User: The target is a LytTR family transcriptional regulator from Bombilactobacillus apium.

Target sequence: MAMTQFLFFETDNRQVQAHTQHEIYQTRLHLYELEQLLPRSFMCISKSTILNLNAIYGIEYTVSSTRITFQETAKQVYVSRKYYQQLRQYLTGGSSL

Starting antibody Fv, with heavy (HC) and light (LC) chains each numbered sequentially: VH: QVQLVQSGAEVKKPGSSVKVSCKASGGLIKFLIISWVRQAPGQGLEWMGWINVEAGSTNYAQKFQGRVIITADESSNTAYMELNSLKSEDTAVYYCAKLELLIDKGGNMEIIFVFTIWGQGTMVTVSS VL: DIVLTQTPLSLPVSLGDQASISCRSSQSLLLSKGINSLHWYLQKPGQSPKLLIYKASSRASGVPDRFSGSGSGTDFTLKISRVEAEDLGVYFCSQQVNIFSATFGAGTKLELK

This is the structural model for those sequences.
Amino acid sequence: MAMTQFLFFETDNRQVQAHTQHEIYQTRLHLYELEQLLPRSFMCISKSTILNLNAIYGIEYTVSSTRITFQETAKQVYVSRKYYQQLRQYLTGGSSL
Amino acid sequence: QVQLVQSGAEVKKPGSSVKVSCKASGGLIKFLIISWVRQAPGQGLEWMGWINVEAGSTNYAQKFQGRVIITADESSNTAYMELNSLKSEDTAVYYCAKLELLIDKGGNMEIIFVFTIWGQGTMVTVSS
Amino acid sequence: DIVLTQTPLSLPVSLGDQASISCRSSQSLLLSKGINSLHWYLQKPGQSPKLLIYKASSRASGVPDRFSGSGSGTDFTLKISRVEAEDLGVYFCSQQVNIFSATFGAGTKLELK
């Protein structure tokens, strides 16, 4: 099973959870280990979240945050201020995307 | 099926460097994790490190940190292992191997790391 | 580092014998739900290693059913029910529980008496 089917990886109470559209899987791998394994289409968007950039369905800007939505699920993740510039460069400068 | 073909045998002097190549066929090296493992004559296997081309990451065994450099060239579909400051104890057969990630989702997501395909090996002899 | 200890280091056999090789790990290789990160390789003379058994008991493609792996946690066994000439060589157990380290047992040489 390919890693690209995951929407995002998120740490909750020191546990890493791998999210698909309909499932959540616990993993023993830390986010820093996942960074070594995941393709570059995955990007840290906060200290606690690695996002699959190819899974982005919608981006919503609020007063204090940027929210990422995915197709066929209510799951969502938020981009922290520190990581926003990296994501913005990808979204505006990626001609192949 | 993926195949890994390595460069030929080398004879080196102490203090020099060696760069062993590992050319992939039947698949793109971009999507492979290539590990390097060596075997001294009559000895067991010793892991040296790996490169994950798609992730842009490398990892080296502590014993070789600072002496080994693992790289890849997507245009030639080839991975390389360079070992510097050679000593006689570096005499060994050097293997490249595909590291397979097996994902098992039987409750937790488990990733199992296993070497599924090996190159034919490259003998490196270090002698005065 | 996780140390893998194989016994015996040399196993003389006659063709048709049963053979049994042990691998003991210094730490548990049980990940979760019966999944063990322990693998077996066969290296025939002059050849590179080839994957034989993965996840303690799963045979790799093309491996005859006379090979079986068992065990969990720290103690693992590879059995050959009837040794054939093509089975001669050195058997290694291996683990890579995390991305930063892989280790191998010292090997068991299966050879004719």
């Amino acid at each position: 099973m390919a890693m690209t089917q995951f929407l995002f990886f998120e740490t909750d109470n020191r546990q890493v959870q791998a999210h698909t559209q309909h499932e959540i899987y616990q993993t023993r791998l830390h986010l820093y280990e996942l960074e070594q394994l995941l393709p570059r289409s995955f990007m840290c968007i906060s200290k606690s979240t690695i996002l699959n950039l190819n899974a982005i369905y919608g981006i919503e800007y609020t007063v204090s945050s940027t929210r990422i939505t995915f197709q066929e699920t209510a799951k969502q993740v938020y981009v922290s201020r520190k990581y926003y510039q990296q994501l913005r460069q990808y979204l505006t400068g990626g001609s192949s995307l | 099926q993926v195949q890994l073909v390595q460069s030929g045998a080398e004879v080196k002097k102490p203090g020099s460097s060696v760069k062993v190549s590992c050319k992939a066929s039947g698949g793109l090296i971009k999507f492979l994790i290539i590990s390097w493992v060596r075997q001294a004559p009559g000895q067991g296997l010793e892991w040296m490190g790996w490169i994950n081309v798609e992730a842009g990451s490398t990892n080296y065994a502590q014993k070789f940190q600072g002496r080994v450099i693992i790289t890849a060239d997507e245009s030639s579909n080839t991975a390389y292992m360079e070992l510097n400051s050679l000593k006689s104890e570096d005499t060994a057969v050097y293997y490249c191997a595909k590291l397979e990630l097996l994902i098992d989702k039987g409750g937790n997501m488990e990733i199992i790391f296993v070497f599924t395909i090996w190159g034919q090996g490259t003998m490196v002899t270090v002698s005065s | 580092d996780i140390v893998l200890t194989q016994t015996p280091l040399s196993l003389p056999v006659s063709l048709g014998d049963q053979a049994s090789i042990s691998c003991r790990s210094s730490q548990s290789l049980l990940l979760s739900k019966g999944i063990n990160s322990l693998h077996w390789y066969l290296q025939k003379p002059g050849q590179s290693p080839k994957l034989l058994i993965y996840k303690a008991s799963s045979r790799a493609s093309g491996v005859p059913d006379r090979f079986s792996g068992s065990g969990s946690g720290t103690d693992f066994t590879l059995k050959i029910s009837r040794v054939e000439a093509e089975d001669l060589g050195v058997y290694f157990c291996s683990q890579q529980v995390n991305i930063f380290s892989a280790t191998f047992g010292a090997g068991t040489k299966l050879e004719l008496k």

Expert: All structures and effects described here are computed predictions, and real binding may differ.

User: What does HC I33E+S57R do?

Expert: It is predicted to impair binding severely. In the parent sequence, HC Ile33 grazes target Leu37, and HC Ser57 hydrogen-bonds to the backbone of target Gln36. The mutant cannot be placed reliably, so it is only an inference that a charge beside leucine, or a bulky arginine, fits poorly.

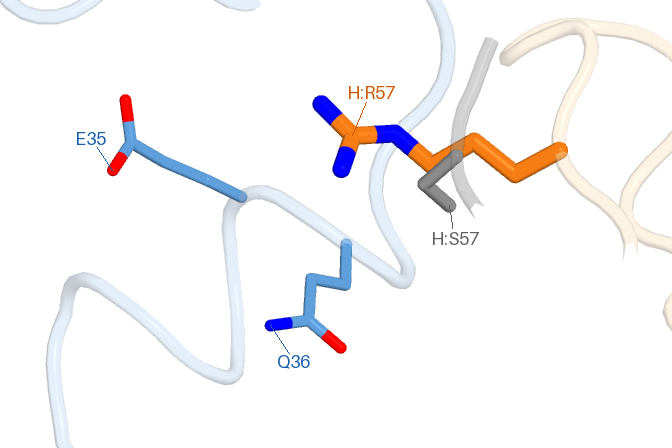
HC S57R by target Glu35 and Gln36, with the old side chain gray, the new one orange and target residues blue. In every panel, a dashed line is a polar contact in that particular model; the text counts only contacts that most of the models share.

User: What about HC E54G+G107F?

Expert: Predicted binding is about the same, and the parent sequence stays. HC Gly54 gives up packing against target Pro39 but keeps the backbone hydrogen bond with Arg40, which needs no side chain. HC Phe107 only brushes target Tyr25 and Gln26, while HC Asn108 and Met109 lose some contacts.

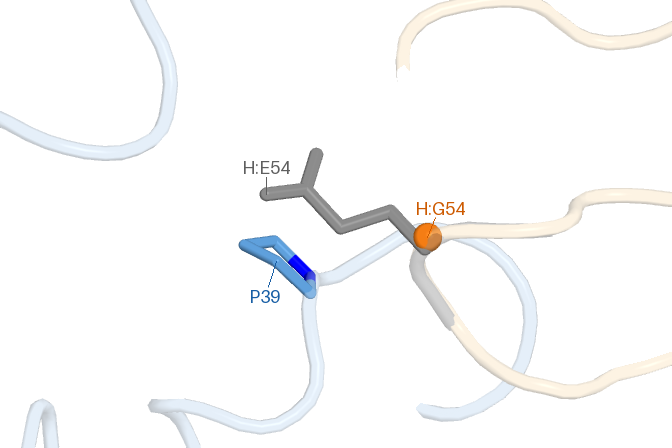
HC E54G beside target Pro39.

User: How does HC A55Y+S57H+M109V fare?

Expert: It scores below the parent sequence. HC Tyr55 adds packing and hydrogen bonds along target Leu38 to Arg40, which alanine only skims. However, HC His57 loses the bond to the target Gln36 backbone, and the shorter HC Val109 stops packing against target Ala18 and Thr27. These losses may outweigh the additions.

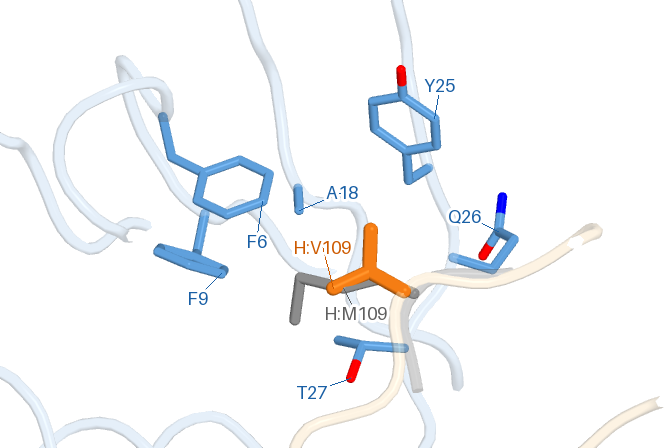
HC M109V with target Phe6, Ala18, Tyr25 and Thr27.

User: And HC N52W+E110D?

Expert: This is a large predicted loss. HC Asn52 normally hydrogen-bonds to the target backbone at Gln36 and Leu37, and HC Glu110 forms a salt bridge with target Arg28. Tryptophan may be too bulky and aspartate too short, but there is no dependable mutant structure to confirm either.

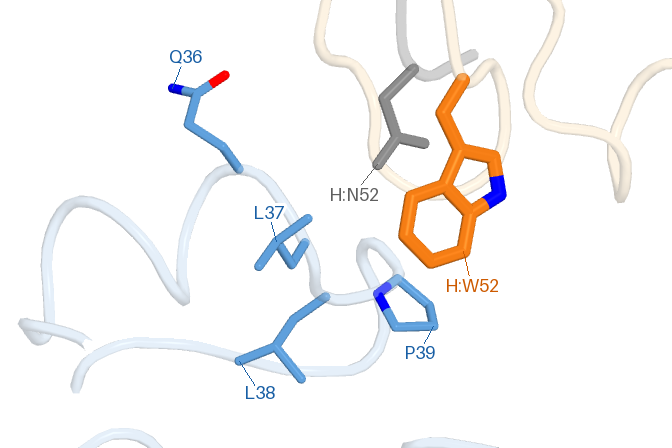
HC N52W near target Gln36 to Pro39.

User: What happens with HC S57T+G107V+F113Y?

Expert: Predicted binding is weaker. HC Thr57 keeps serine's contacts with target Gln36, and HC Val107, like glycine, makes no lasting contact. HC Tyr113 loses phenylalanine's packing against target Leu37, perhaps because a hydroxyl suits that hydrophobic spot poorly. The bond from the HC Ile111 backbone to target Arg28 also disappears.

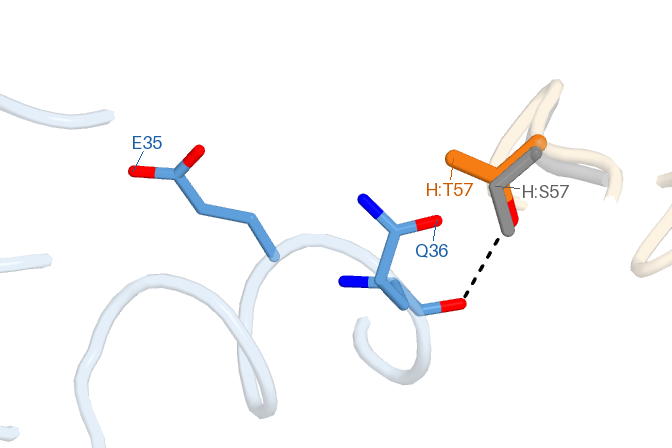
HC S57T beside target Glu35 and Gln36.

User: What does LC I99F+F100S do?

Expert: It scores level with the parent sequence and is not kept. LC Phe99 covers target Glu33, Gln36 and Leu37 as isoleucine does. LC Ser100 abandons the packing against target Tyr32 and Glu33, suggesting that this ring is dispensable, unless the new one next door compensates.

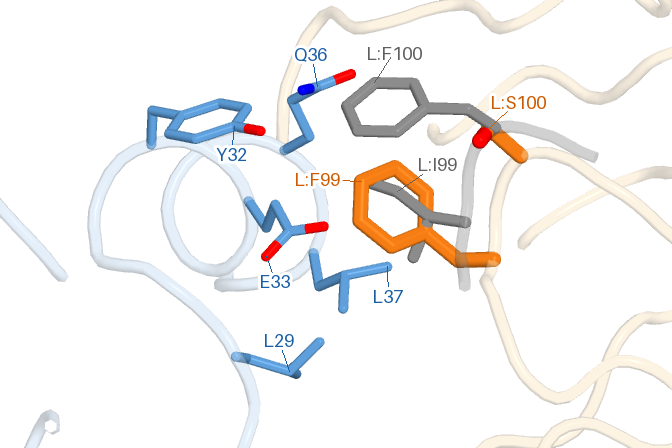
LC I99F+F100S with target Tyr32, Glu33, Gln36 and Leu37.

User: How about HC E54Y+S57G?

Expert: The pair is expected to hurt. HC Tyr54 still rests against target Pro39 but loses the backbone bond with Arg40. HC Gly57 lets go of target Gln36, and HC Asn52 loses its bond to target Leu37. This loop seems to depend on its hydrogen bonds to the target backbone.

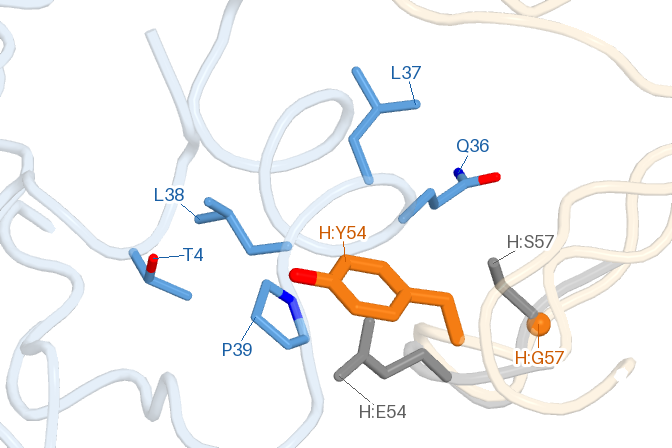
HC E54Y+S57G near target Gln36 to Pro39.

User: And HC N59S+F113L with LC I99T?

Expert: The mutant scores below the parent sequence. HC Ser59 loses asparagine's hydrogen bond to target Gln36, and HC Leu113 no longer meets target Leu37. LC Thr99 keeps target Leu37 but releases Glu33 and Gln36. All three side chains are smaller and probably cover this helix less well.

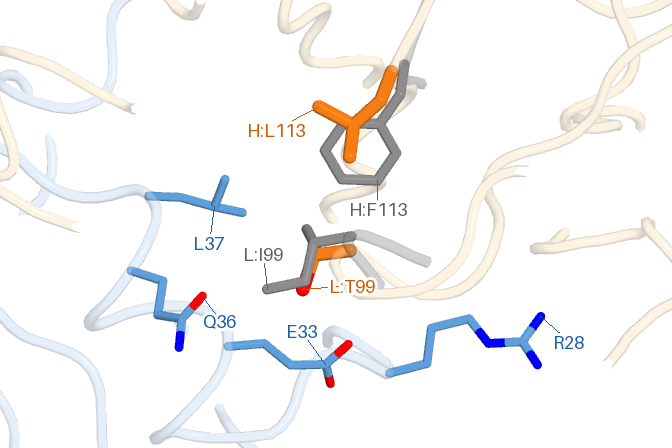
LC I99T and HC F113L with target Glu33, Gln36 and Leu37.

User: What about HC E110S+F113S with LC I99L?

Expert: Predicted binding is far weaker, and no trustworthy complex emerges. The serines remove the charge that pairs with target Arg28 and the ring that lies against target Leu37. Either could explain the result, though reshaping LC Ile99, another partner of that leucine, may contribute.

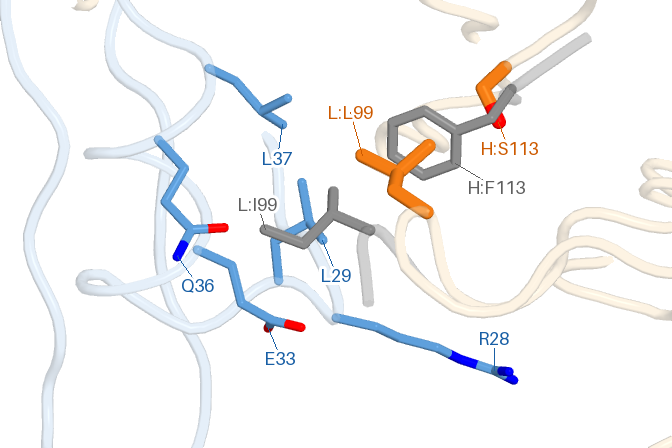
LC I99L and HC F113S near target Arg28, Glu33 and Leu37.

User: How does HC A55Y with LC F100H compare?

Expert: It is a predicted loss. HC Tyr55 again bonds to the target backbone from Leu38 to Arg40, while LC His100 trades packing for a hydrogen bond to target Tyr32. Meanwhile, HC Asn52 loses its bond to target Leu37, and HC Glu54 leaves target Pro39. Tyrosine may disturb its neighbours, but it is never tested alone.

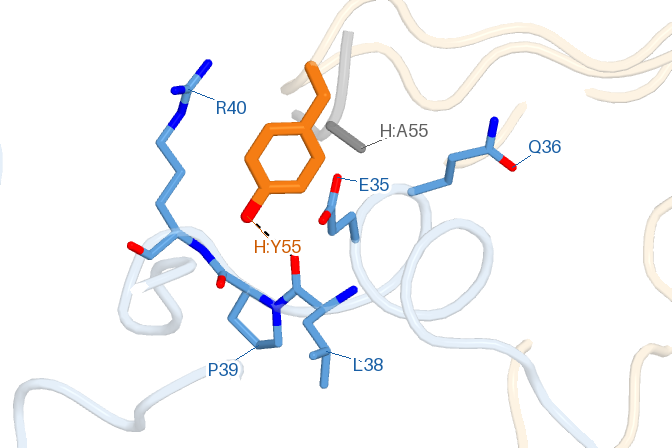
HC A55Y by target Leu38, Pro39 and Arg40, with the old binder overlaid on the new pose.

User: What comes of HC I103D+I111V with LC F100Y?

Expert: It is predicted to impair binding. Both HC isoleucines lie against target Met3, and neither replacement does, although HC Asp103 gains a bond to the target Met1 backbone. HC Lys105 also loses target Met1 and Tyr25. Since LC Tyr100 preserves phenylalanine's contacts, reduced hydrophobic packing by the HC loop is the likelier cause.

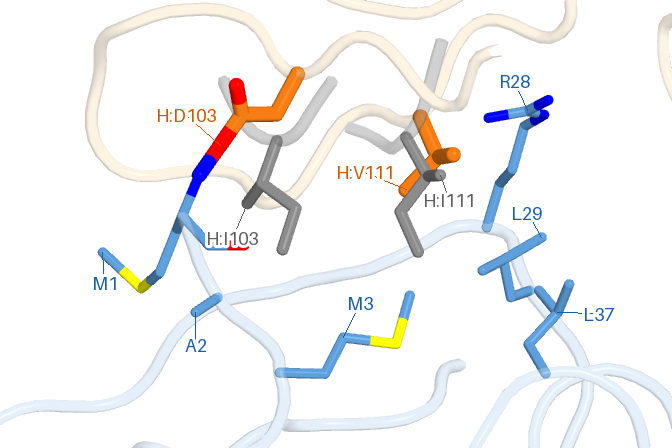
HC I103D+I111V with target Met1, Met3, Arg28 and Leu29.

User: And HC E54D+M109L?

Expert: This is a predicted gain, and the mutant becomes the parent sequence. HC Asp54 still touches target Pro39 and bonds to Arg40 through its own backbone. HC Leu109 keeps methionine's backbone bonds and its packing against target Phe6 and Thr27, but not Ala18 and Tyr25. These contacts do not explain the gain.

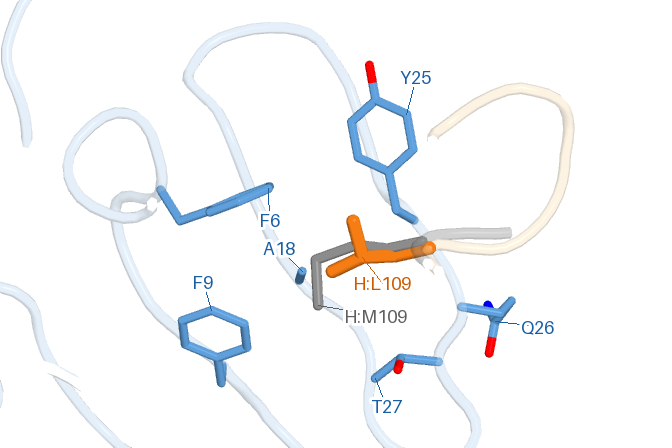
HC M109L with target Phe6, Ala18, Tyr25 and Thr27.

User: What about HC G107S with LC I99P+F100S?

Expert: Predicted binding is stronger, so these mutations join the parent sequence. LC Pro99 keeps target Glu33 and Leu37 and exchanges Gln36 for Leu29. Neither serine makes lasting contact, and HC Asp54 trades packing against target Pro39 for a bond to the Arg40 backbone. Proline may steady its loop against the target leucines, though its effect is not isolated.

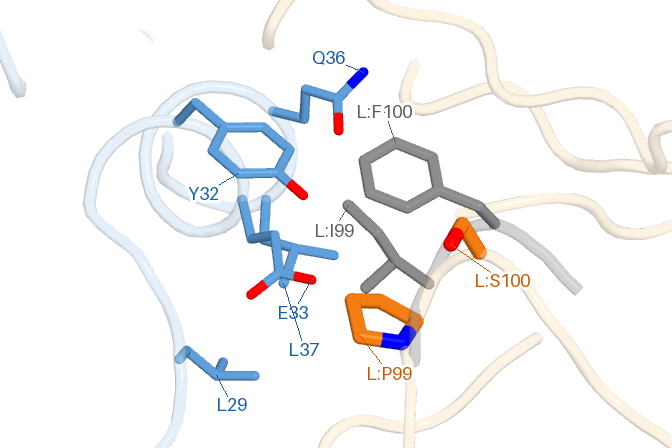
LC I99P+F100S with target Leu29, Tyr32, Glu33 and Leu37.

User: How does HC D104V+I111G fare?

Expert: It scores far below the new parent sequence. HC position 104 makes no stable contact either way, but HC Gly111 loses isoleucine's packing against target Met3 and Leu29 and its backbone bond to Arg28. LC Val97 also releases that arginine. Glycine probably leaves a hydrophobic gap and loosens the loop.

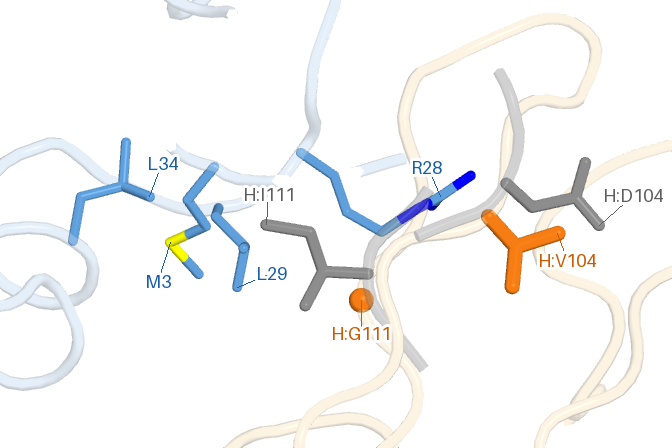
HC D104V+I111G with target Met3, Arg28, Leu29 and Leu34.

User: What does LC V97L+N98S do?

Expert: Little change in binding is predicted, and the parent sequence stays. LC Leu97 keeps the bond to target Arg28, plausibly because it comes from the binder's backbone. LC Ser98, like asparagine, only skims target Glu33.

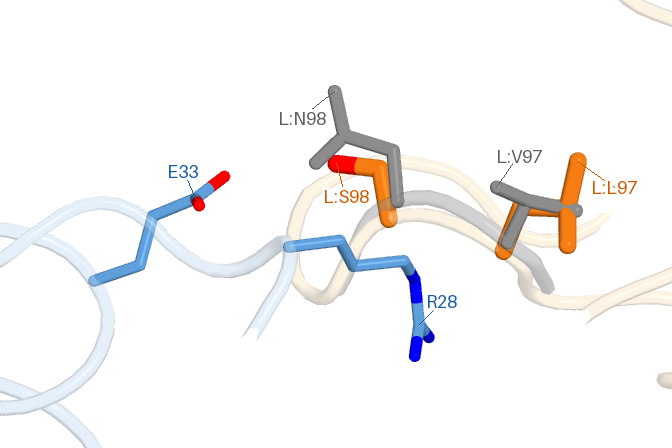
LC V97L+N98S beside target Arg28 and Glu33.

User: And HC F31Y+I111G?

Expert: It is expected to hurt badly. Neither ring at HC position 31 engages the target. HC Gly111 keeps its backbone bond to target Arg28 this time, yet again loses Met3 and Leu29. Two large losses sharing this mutation point to the isoleucine side chain as important.

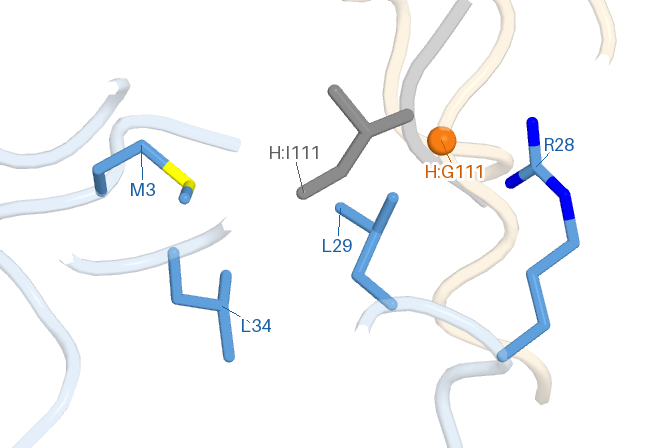
HC I111G with target Met3, Arg28, Leu29 and Leu34.

User: What happens with HC W50H+D54Q+N108H?

Expert: Predicted binding is much weaker. HC His50 loses tryptophan's packing against target Gln36 and Leu37, and HC Asn59 loses its bond to that glutamine. HC Gln54 gives up aspartate's side-chain bond to target Arg40 but touches Pro39, while HC His108 settles against target Gln26. Losing the large ring is a plausible cause, though the three effects cannot be separated.

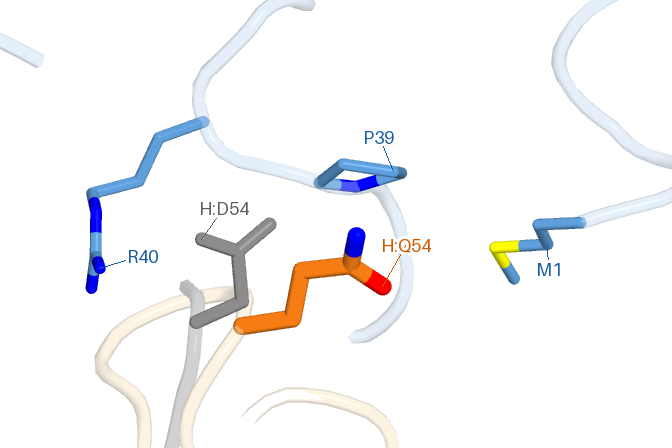
HC D54Q with target Met1, Pro39 and Arg40.

User: Which design is best overall?

Expert: The one carrying HC E54D+G107S+M109L and LC I99P+F100S. It scores far above the starting design, and its interface is predicted with confidence.

Its sequence is: VH: QVQLVQSGAEVKKPGSSVKVSCKASGGLIKFLIISWVRQAPGQGLEWMGWINVDAGSTNYAQKFQGRVIITADESSNTAYMELNSLKSEDTAVYYCAKLELLIDKGSNLEIIFVFTIWGQGTMVTVSS VL: DIVLTQTPLSLPVSLGDQASISCRSSQSLLLSKGINSLHWYLQKPGQSPKLLIYKASSRASGVPDRFSGSGSGTDFTLKISRVEAEDLGVYFCSQQVNPSSATFGAGTKLELK

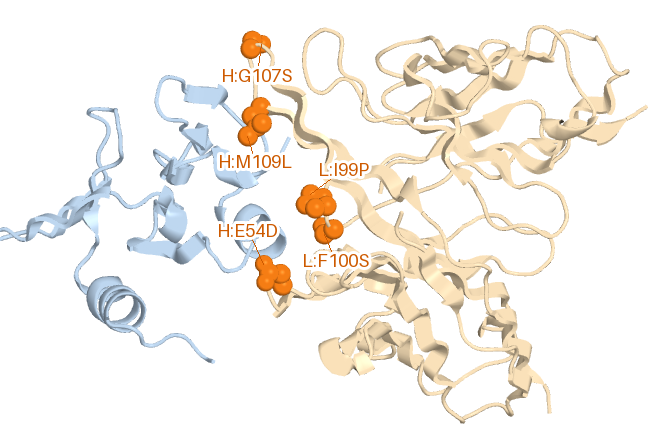
The whole final complex, with the target pale blue, the binder pale orange and side chains that differ from the start as orange spheres.

User: What does this target want from a binder?

Expert: The predictions favor hydrophobic cover for target Met3, Leu29 and Leu37. That means isoleucines at HC 103 and 111, aromatic rings at HC Trp50 and Phe113, and nonpolar side chains at HC Leu101 and LC Pro99. Nearby, HC Leu109 fits against target Phe6, Tyr25 and Thr27.

They also favor small polar side chains at HC Asn52, Asp54, Ser57 and Asn59, which between them hydrogen-bond to target Gln36, Leu37 and Arg40. Target Arg28 takes an acidic partner, HC Glu110, plus backbone bonds from HC Ile111 and LC Val97. LC positions 97, 98 and 100 appear more tolerant of side-chain changes.

Because the mutations come in groups, these preferences are inferred. The predictions argue against shrinking the hydrophobic anchors or making them polar, especially placing glycine at HC 111, and against crowding HC positions 52 to 57 with bulky residues, even when that adds contacts.